# A minibinder against an acyl carrier protein

The target was an acyl carrier protein from Acidobacteriota.

Target sequence: MSESVSPEVLTRVLRTLAETQKLPFEQVTPEATFEQLNIDSLDGINILFALENEFDINIPDESARLVRNVRQLAEGVQKLINEKPAPAA

Starting binder sequence: SSPAEQAAIRAEAGRLKRMLKFTHRHLRKLASLHEDNVKRVAELEASGAASEEEEEELETAKRNVKKLKRFMKGYKRLAKRLEREIAELEAQ

This is the structural model for those sequences.
Amino acid sequence: MSESVSPEVLTRVLRTLAETQKLPFEQVTPEATFEQLNIDSLDGINILFALENEFDINIPDESARLVRNVRQLAEGVQKLINEKPAPAA
Amino acid sequence: SSPAEQAAIRAEAGRLKRMLKFTHRHLRKLASLHEDNVKRVAELEASGAASEEEEEELETAKRNVKKLKRFMKGYKRLAKRLEREIAELEAQ
């Protein structure tokens, strides 16, 4: 239907990030920047790993470097989900 | 067990094997970053941090070494747990 991030994917990304960083869920909003959440580059690597497991995708490091807030992260995740090949038999 | 139960066990083992694969890849990435930061600490300490920028870099690298060790410890435990779970499922 849409190339933008679905509400379901967005919610799962927000939850995953909050759980990984041990942040109150209400503090993690789509507009929050990683700087505002005190997420450094190493935290980012852990977050990407958690997202790869949550969605069964591969997130290239170079794709993540361009992402500055949670919404952009969720949009990137959605794009990778959309590009994922059909499940292997 | 029934054929349906055996198929479910194989599917779950497959899922855990994929998760283990991701965990090993993550550990390799963390280990590489750890080695880079350990090397950088040694370089800056040996030559002396000559500038404010290099002093900040040294402190950051030290912090990274400590943080990466903690992350690696946790994910090594996860990998071991996954290996046991897979083995238990495949023994069924």
């Amino acid at each position: 239907m849409s190339e933008s991030v679905s509400p379901e994917v967005l919610t799962r990304v927000l939850r995953t990030l909050a759980e990984t960083q041990k942040l109150p869920f209400e503090q993690v909003t789509p507009e929050a920047t990683f700087e505002q959440l005190n997420i450094d580059s190493l935290d980012g690597i852990n977050i990407l790993f958690a997202l790869e497991n949550e969605f069964d995708i591969n997130i290239p490091d170079e794709s993540a470097r361009l992402v500055r807030n949670v919404r952009q992260l969720a949009e990137g995740v959605q794009k990778l989900i959309n590009e994922k090949p059909a499940p292997a038999a | 067990s029934s054929p349906a139960e055996q198929a479910a066990i194989r599917a779950e083992a497959g899922r855990l094997k994929r998760m283990l694969k991701f965990t090993h890849r993550h550990l390799r990435k963390l280990a590489s970053l750890h080695e880079d930061n350990v090397k950088r600490v040694a370089e800056l300490e040996a030559s002396g941090a000559a500038s404010e920028e290099e002093e900040e870099e040294l402190e950051t690298a030290k912090r990274n070494v400590k943080k990466l060790k903690r992350f690696m410890k946790g994910y090594k435990r996860l990998a071991k747990r996954l290996e046991r779970e897979i083995a238990e499922l495949e023994a069924q």

All structures and changes in binding described here were computed from modelled complexes, and none was measured.

## The target's Leu42 and its acidic side chains

The starting binder served as the working design for the first step, Leu68→Lys. Leu68, in the binder's second helix, had rested against the target's Leu42. The variant was a far poorer predicted binder and was discarded. It could not be placed reliably on the target, so its contacts were unknown, but a charged side chain was probably a poor partner for the nonpolar Leu42.

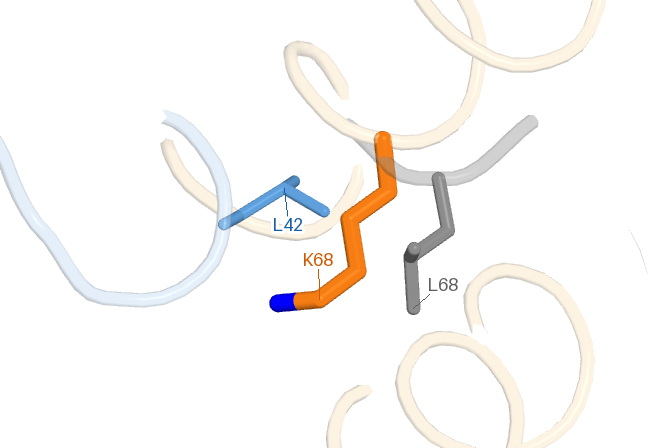
Leu68→Lys beside the target's Leu42, with the old side chain in gray, the new one in orange and target residues in blue. Each close-up shows one of several predicted models, with close polar atoms joined by dashes; the text follows the consensus of the predictions, so the two can differ.

The second step, Arg25→Asp, altered a residue of the binder's first helix that formed a salt bridge with the target's Glu52 and a hydrogen bond with its Asn58. This too gave a much poorer predicted binder, with no dependable bound structure. Aspartate is short and negative, so it presumably gave up both interactions and put a like charge near Glu52.

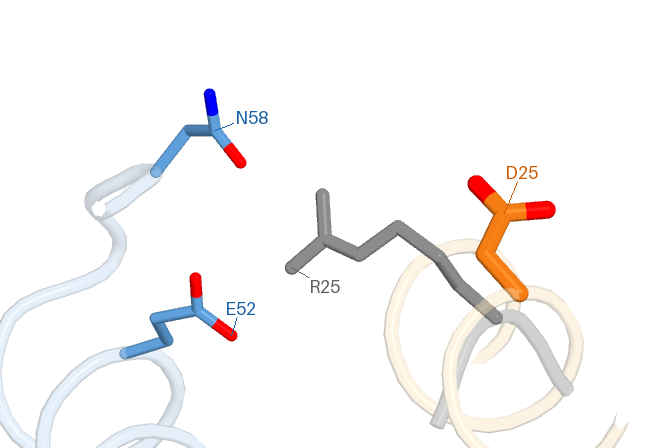
Arg25→Asp with the target's Glu52 and Asn58.

The third step combined Arg18→Ala, Lys67→Glu and Phe71→Gly. Arg18, in the first helix, had only grazed the target's Asp56. In the second helix, Lys67 had formed salt bridges with the target's Asp40 and Asp43 while leaning on its Leu42, and Phe71 had covered the target's Leu42 and Asn46. A far poorer predicted binder resulted, and its position on the target was uncertain. Charge reversal and the loss of an aromatic ring to helix-weakening glycine were both plausible causes, but their effects could not be separated.

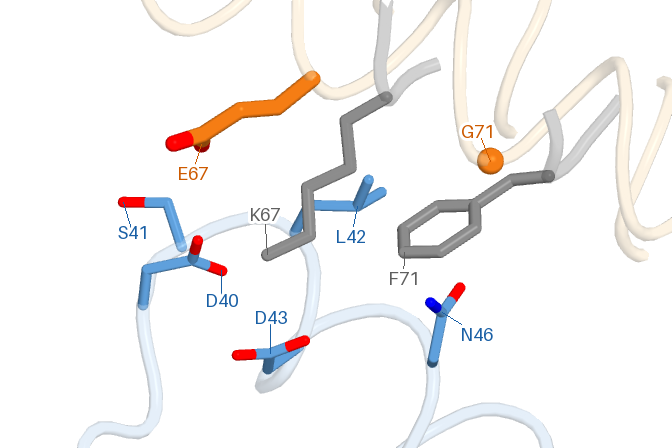
Lys67→Glu and Phe71→Gly with the target's Asp40, Leu42, Asp43 and Asn46.

In the fourth step, Lys67→Ile alone replaced the lysine that met the target's Asp40, Asp43 and Leu42. The variant was again a much poorer predicted binder, without a trustworthy placement, and the starting sequence remained the working design. Isoleucine could in principle suit Leu42 but cannot pair with aspartates, which suggested that the positive charge mattered here.

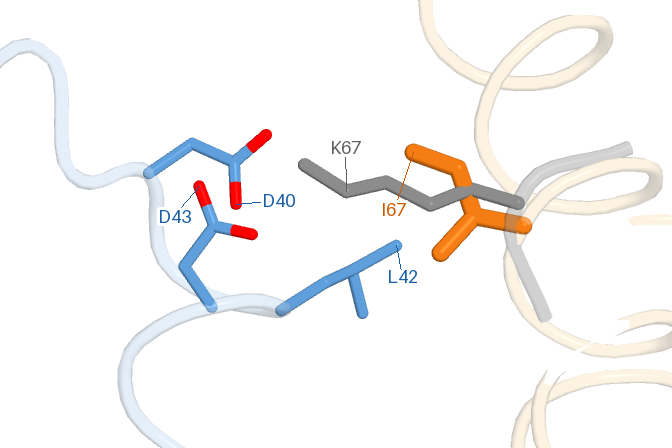
Lys67→Ile, superimposed on the earlier design's pose, with the target's Asp40, Leu42 and Asp43.

## The helical face around the target's Phe49

The fifth step was Phe22→Trp, in the first helix, where the phenylalanine lay against the target's Glu52 and Asn53. The replacement made a poorer predicted binder and was not kept. Tryptophan stayed on Glu52 but exchanged Asn53 for the target's Phe49, perhaps because the larger ring could not settle in the same place.

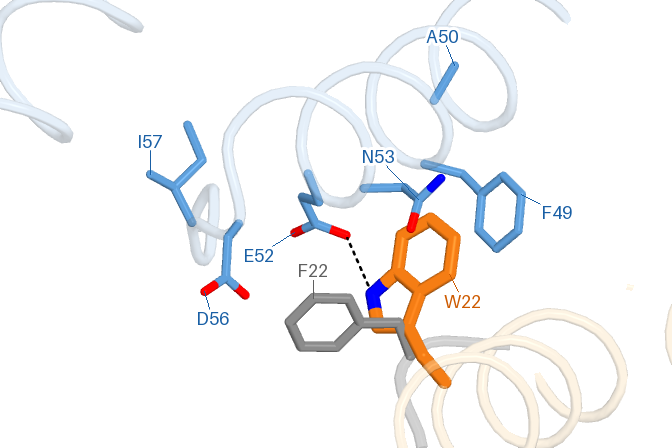
Phe22→Trp with the target's Phe49, Glu52, Asn53 and neighbouring residues.

The sixth step, His26→Phe, changed a first-helix histidine that touched the target's Ile45 and Phe49 and hydrogen-bonded to its Asn46. The outcome was a poorer predicted binder, also set aside. Phenylalanine kept the nonpolar contacts but could not form the hydrogen bond, and the salt bridge from the binder's Arg25 to the target's Glu52 disappeared. The position seemed to need polarity as well as a flat ring.

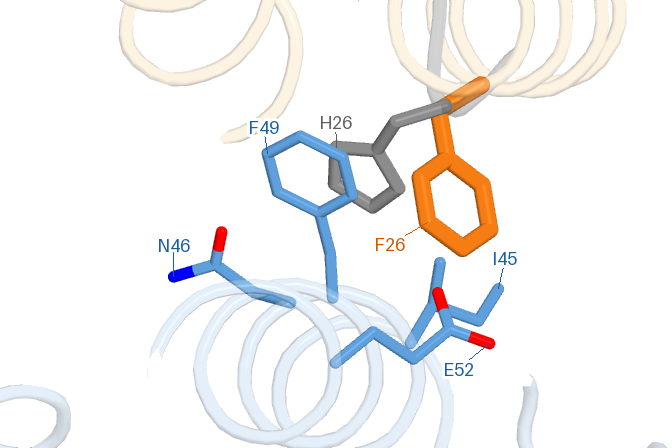
His26→Phe with the target's Ile45, Asn46, Phe49 and Glu52.

The seventh step, Phe22→Tyr, returned to the ring lying on the target's Glu52 and Asn53. As a predicted binder the variant was about equal to the working design, which kept its phenylalanine. Tyrosine remained against Asn53 and hydrogen-bonded to the target's Asp56, but no longer rested on Glu52. The gain and the loss may have cancelled.

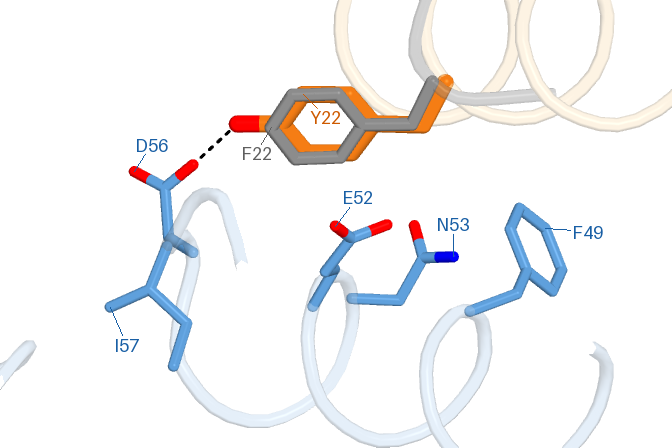
Phe22→Tyr with the target's Glu52, Asn53, Asp56 and neighbouring residues.

The eighth step brought together His26→Ile, Leu68→Ile and Phe71→Tyr. His26 had met the target's Ile45, Asn46 and Phe49, Leu68 its Leu42, and Phe71 its Leu42 and Asn46. The combination was a far poorer predicted binder and was dropped. No reliable complex was available to explain why. Loss of the histidine's polarity or the awkward fit of β-branched side chains in helices might have contributed, but no single replacement could be blamed.

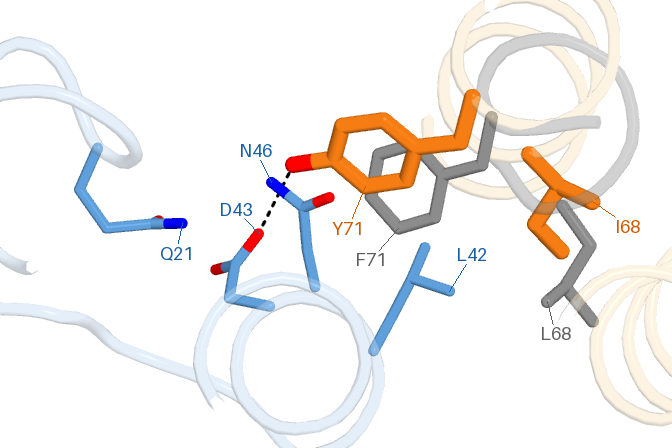
Phe71→Tyr and Leu68→Ile with the target's Gln21, Leu42, Asp43 and Asn46.

The ninth step was Leu30→Phe, at a first-helix leucine that only brushed the target's Ile45 and Asn46. This gave a better predicted binder, which became the working design. The ring lay against the target's Ile45, Asn46 and Phe49, probably filling space that leucine had left open.

The surrounding contacts shifted too. The binder's Phe22 reached the target's Asp56, its Thr23 traded the target's Phe49 for a hydrogen bond to Asn53, and its His26 left the target's Ile45 and gained a hydrogen bond to Glu52. A salt bridge between the binder's Lys29 and the target's Asp61 was lost.

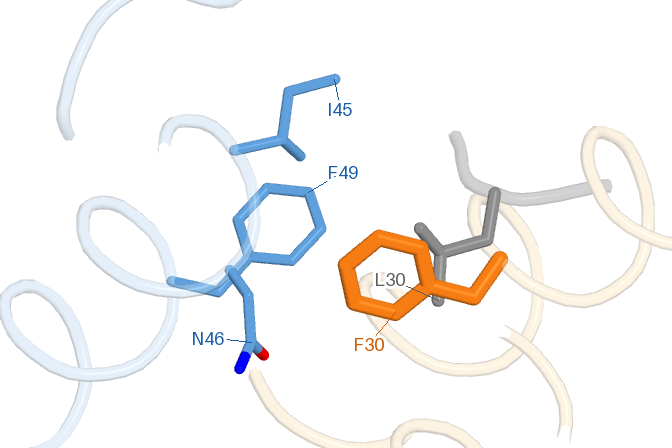
Leu30→Phe with the target's Ile45, Asn46 and Phe49.

## The target's Asn46 and Asn53

The tenth step added Met19→Gln, Phe22→Ile and Phe71→Trp to the design carrying Phe30. Met19, in the first helix, had scarcely reached the target's Asn53. Phe22 had lain across the target's Glu52, Asn53, Asp56 and Ile57, and Phe71 across its Leu42 and Asn46. The variant was a better predicted binder, and all three replacements were carried forward.

Gln19 settled against the target's Asn53 and hydrogen-bonded to both its side chain and its backbone. Ile22 kept contact with Glu52 and Asn53, and Trp71 kept the partners of the old ring. Elsewhere, the binder's His26 gained a hydrogen bond to Asn53, its Lys67 lost close packing against the target's Asp43, and its Tyr75 lost a hydrogen bond to the target's Asn46. Pairing the glutamine and asparagine amides was an attractive explanation, although the gain could be assigned only to the set.

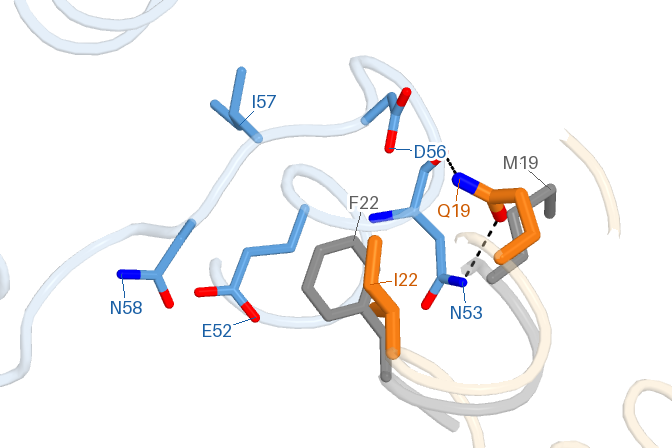
Phe22→Ile and Met19→Gln with the target's Glu52, Asn53, Asp56, Ile57 and Asn58.

The eleventh step, Tyr75→Gln, replaced a second-helix tyrosine that by then only skimmed the target's Asn46, Phe49, Ala50 and Asn53. The result was neither a better nor a poorer predicted binder, and it was not adopted. Gln75 made only slight contact with Asn53, while the binder's Gln19 lost its hydrogen bonds and packing there. The contacts did not explain why that loss cost so little.

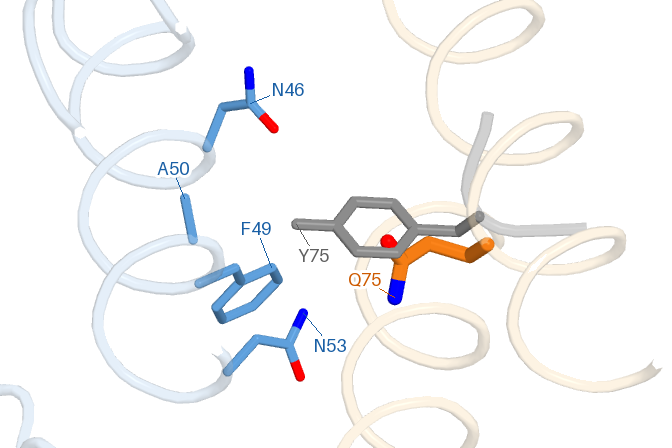
Tyr75→Gln with the target's Asn46, Phe49, Ala50 and Asn53.

## The stretch from the target's Leu42 to Glu52

The twelfth step made three replacements in the first helix: Arg25→Gln, Phe30→Trp and Leu33→Arg. Arg25 had paired with the target's Glu52, Phe30 had covered its Ile45, Asn46 and Phe49, and Leu33 had lightly touched its Leu42 and Ile45. Together they produced a far poorer predicted binder, which was rejected. Its binding arrangement was uncertain, and the lost salt bridge, an oversized ring or a charge beside nonpolar residues could each have been responsible.

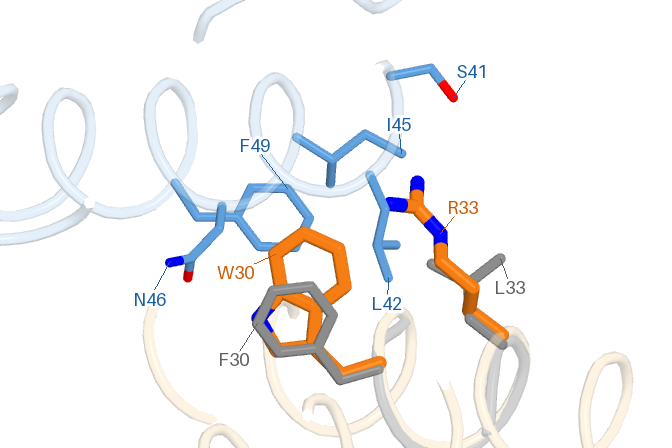
Phe30→Trp and Leu33→Arg, superimposed on the earlier design's pose, with the target's Leu42, Ile45, Asn46 and Phe49.

The thirteenth step combined His26→Phe and Lys29→Val in the first helix with Asn64→Ala in the second. His26 had hydrogen-bonded to the target's Glu52 and Asn53 and, like Lys29, had rested on its Phe49. Asn64 had lain against the target's Leu42. The variant was a poorer predicted binder, so the working design stood.

Phe26 spread over the target's Ile45, Leu48, Phe49 and Glu52, whereas Val29 hardly reached Ile45 and Ala64 hardly reached Leu42. The target's Phe49 gained contact with the binder's Ile22 and Thr23 but lost it with Phe30. The binder's Tyr75 regained its hydrogen bond to the target's Asn46, while Gln19 and Thr23 lost theirs to the Asn53 side chain. Broader nonpolar contact apparently did not make up for the losses. This agreed with the sixth step, though the shortened side chains may have shared the blame.

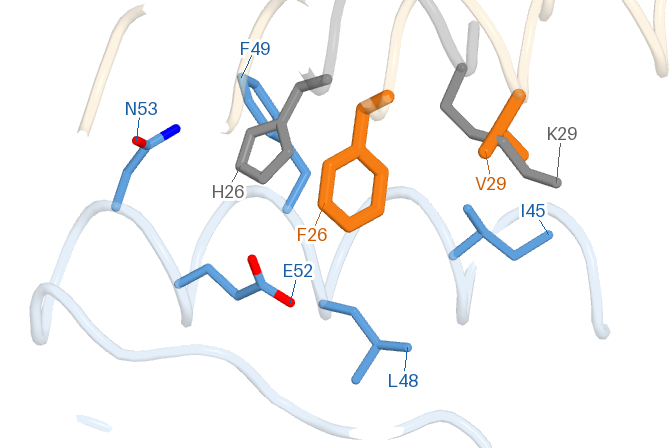
His26→Phe and Lys29→Val with the target's Ile45, Leu48, Phe49, Glu52 and Asn53.

In the fourteenth step, Arg25→Glu changed the arginine that formed a salt bridge with the target's Glu52. It yielded a poorer predicted binder and was not retained. Glutamate found no steady partner, and the binder's Gln19 lost a hydrogen bond to the target's Asn53. As with aspartate earlier, the likely cause was a negative charge where Glu52 favoured a positive one.

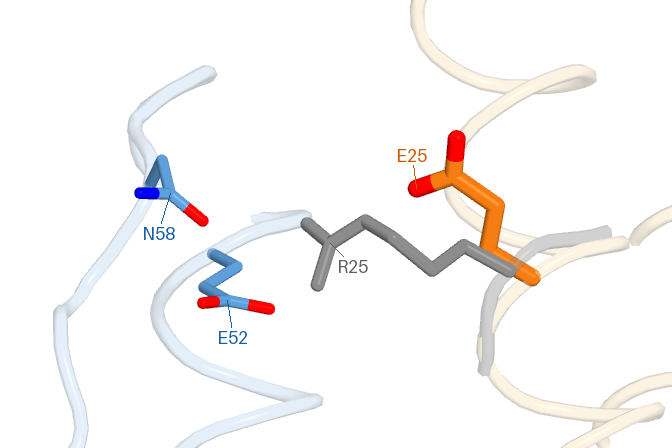
Arg25→Glu with the target's Glu52 and Asn58.

## Binder positions 19 and 75, beside the target's Asn53

The fifteenth step, Gln19→Ser, replaced the glutamine that lay against the target's Asn53 and hydrogen-bonded to its side chain and backbone. The serine variant was the poorer predicted binder, and glutamine stayed. Serine still bonded to the side chain but lacked the backbone bond and the packing. It was probably too short to provide them, although the eleventh step had shown that losing these contacts did not always carry a predicted cost.

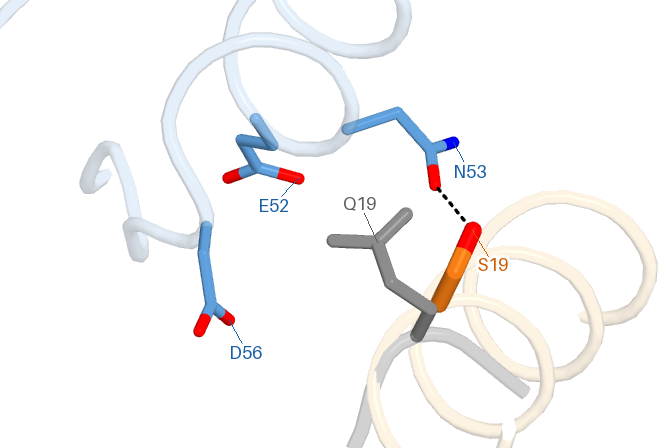
Gln19→Ser with the target's Glu52, Asn53 and Asp56.

The sixteenth step was Tyr75→Phe, at the tyrosine loosely touching the target's Asn46, Phe49, Ala50 and Asn53. A poorer predicted binder emerged and was set aside. Phenylalanine still grazed Asn46, Phe49 and Asn53, so the contacts offered little explanation. Since glutamine had been tolerated, the position may have favoured a polar tip.

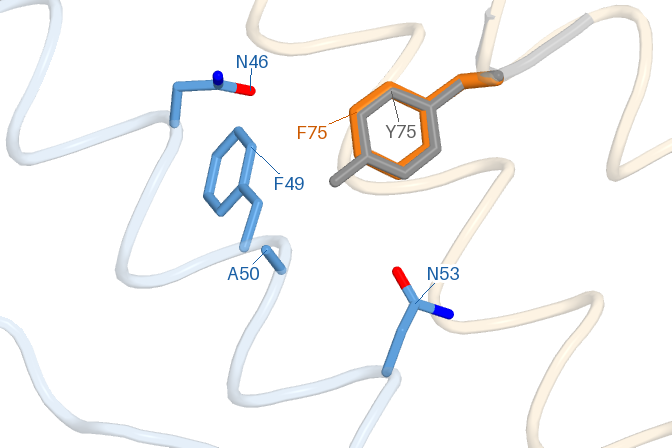
Tyr75→Phe with the target's Asn46, Phe49, Ala50 and Asn53.

The seventeenth step, Tyr75→Lys, replaced the same tyrosine, with the same faint contacts. This variant was a better predicted binder and became the working design. Lys75 hydrogen-bonded to the target's Asn53, while the binder's His26 gave up its own bond to that residue. A flexible side chain ending in a hydrogen-bond donor probably suited the site, and its positive charge, absent from tyrosine, glutamine and phenylalanine, may have complemented the acidic target.

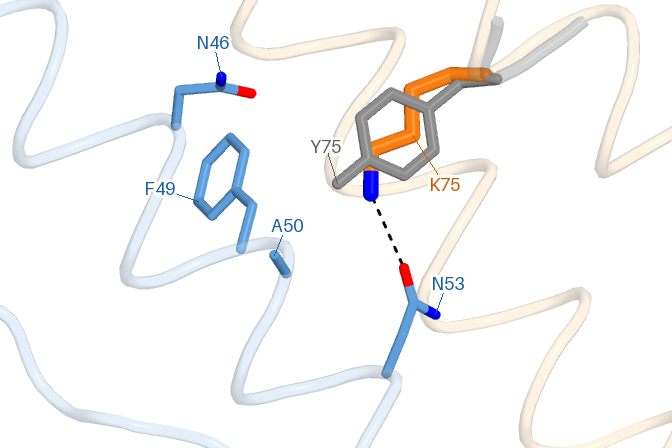
Tyr75→Lys with the target's Asn46, Phe49, Ala50 and Asn53.

## The interface as a whole

The best design carried Met19→Gln, Phe22→Ile, Leu30→Phe, Phe71→Trp and Tyr75→Lys. It was a far better predicted binder than the starting sequence, and its interface was modelled with confidence.

Final binder sequence: SSPAEQAAIRAEAGRLKRQLKITHRHLRKFASLHEDNVKRVAELEASGAASEEEEEELETAKRNVKKLKRWMKGKKRLAKRLEREIAELEAQ

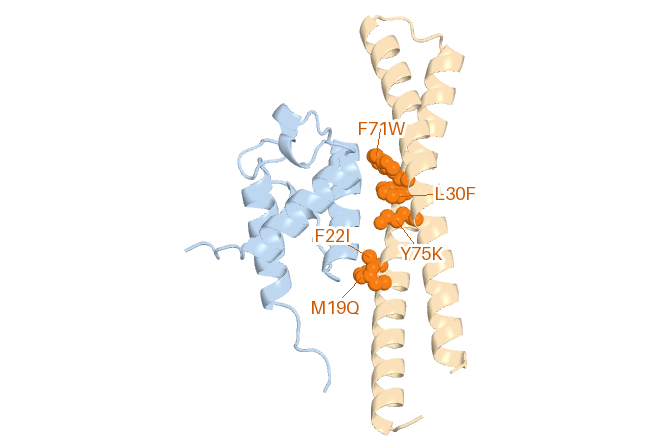
The whole final complex, with the target in pale blue, the binder in pale orange and the side chains that differ from the start as orange spheres.

The predictions favoured a binder that covered the target's nonpolar side chains and met its acidic ones with positive charge. The binder's His26, Lys29 and Phe30 gathered on the target's Phe49, with a polar ring preferred at position 26 and phenylalanine preferred over leucine at 30. Its Asn64, Lys67, Leu68 and Trp71 surrounded the target's Leu42. Salt bridges ran from Arg18 to the target's Asp56, from Arg25 to its Glu52, and from Lys67 to its Asp40 and Asp43, although the binder's Arg70 sat near the like charge of the target's Lys22.

Around the target's Asn53, the favoured design offered hydrogen-bonding side chains in Gln19, Thr23 and Lys75. Isoleucine at binder position 22 and tryptophan at 71 were supported only in combination with Gln19. The predictions argued against acidic residues at position 25, loss of the positive charge at 67, lysine in place of the nonpolar Leu68, tryptophan at 22, a short serine at 19, and phenylalanine in place of the polar side chains at 26 and 75.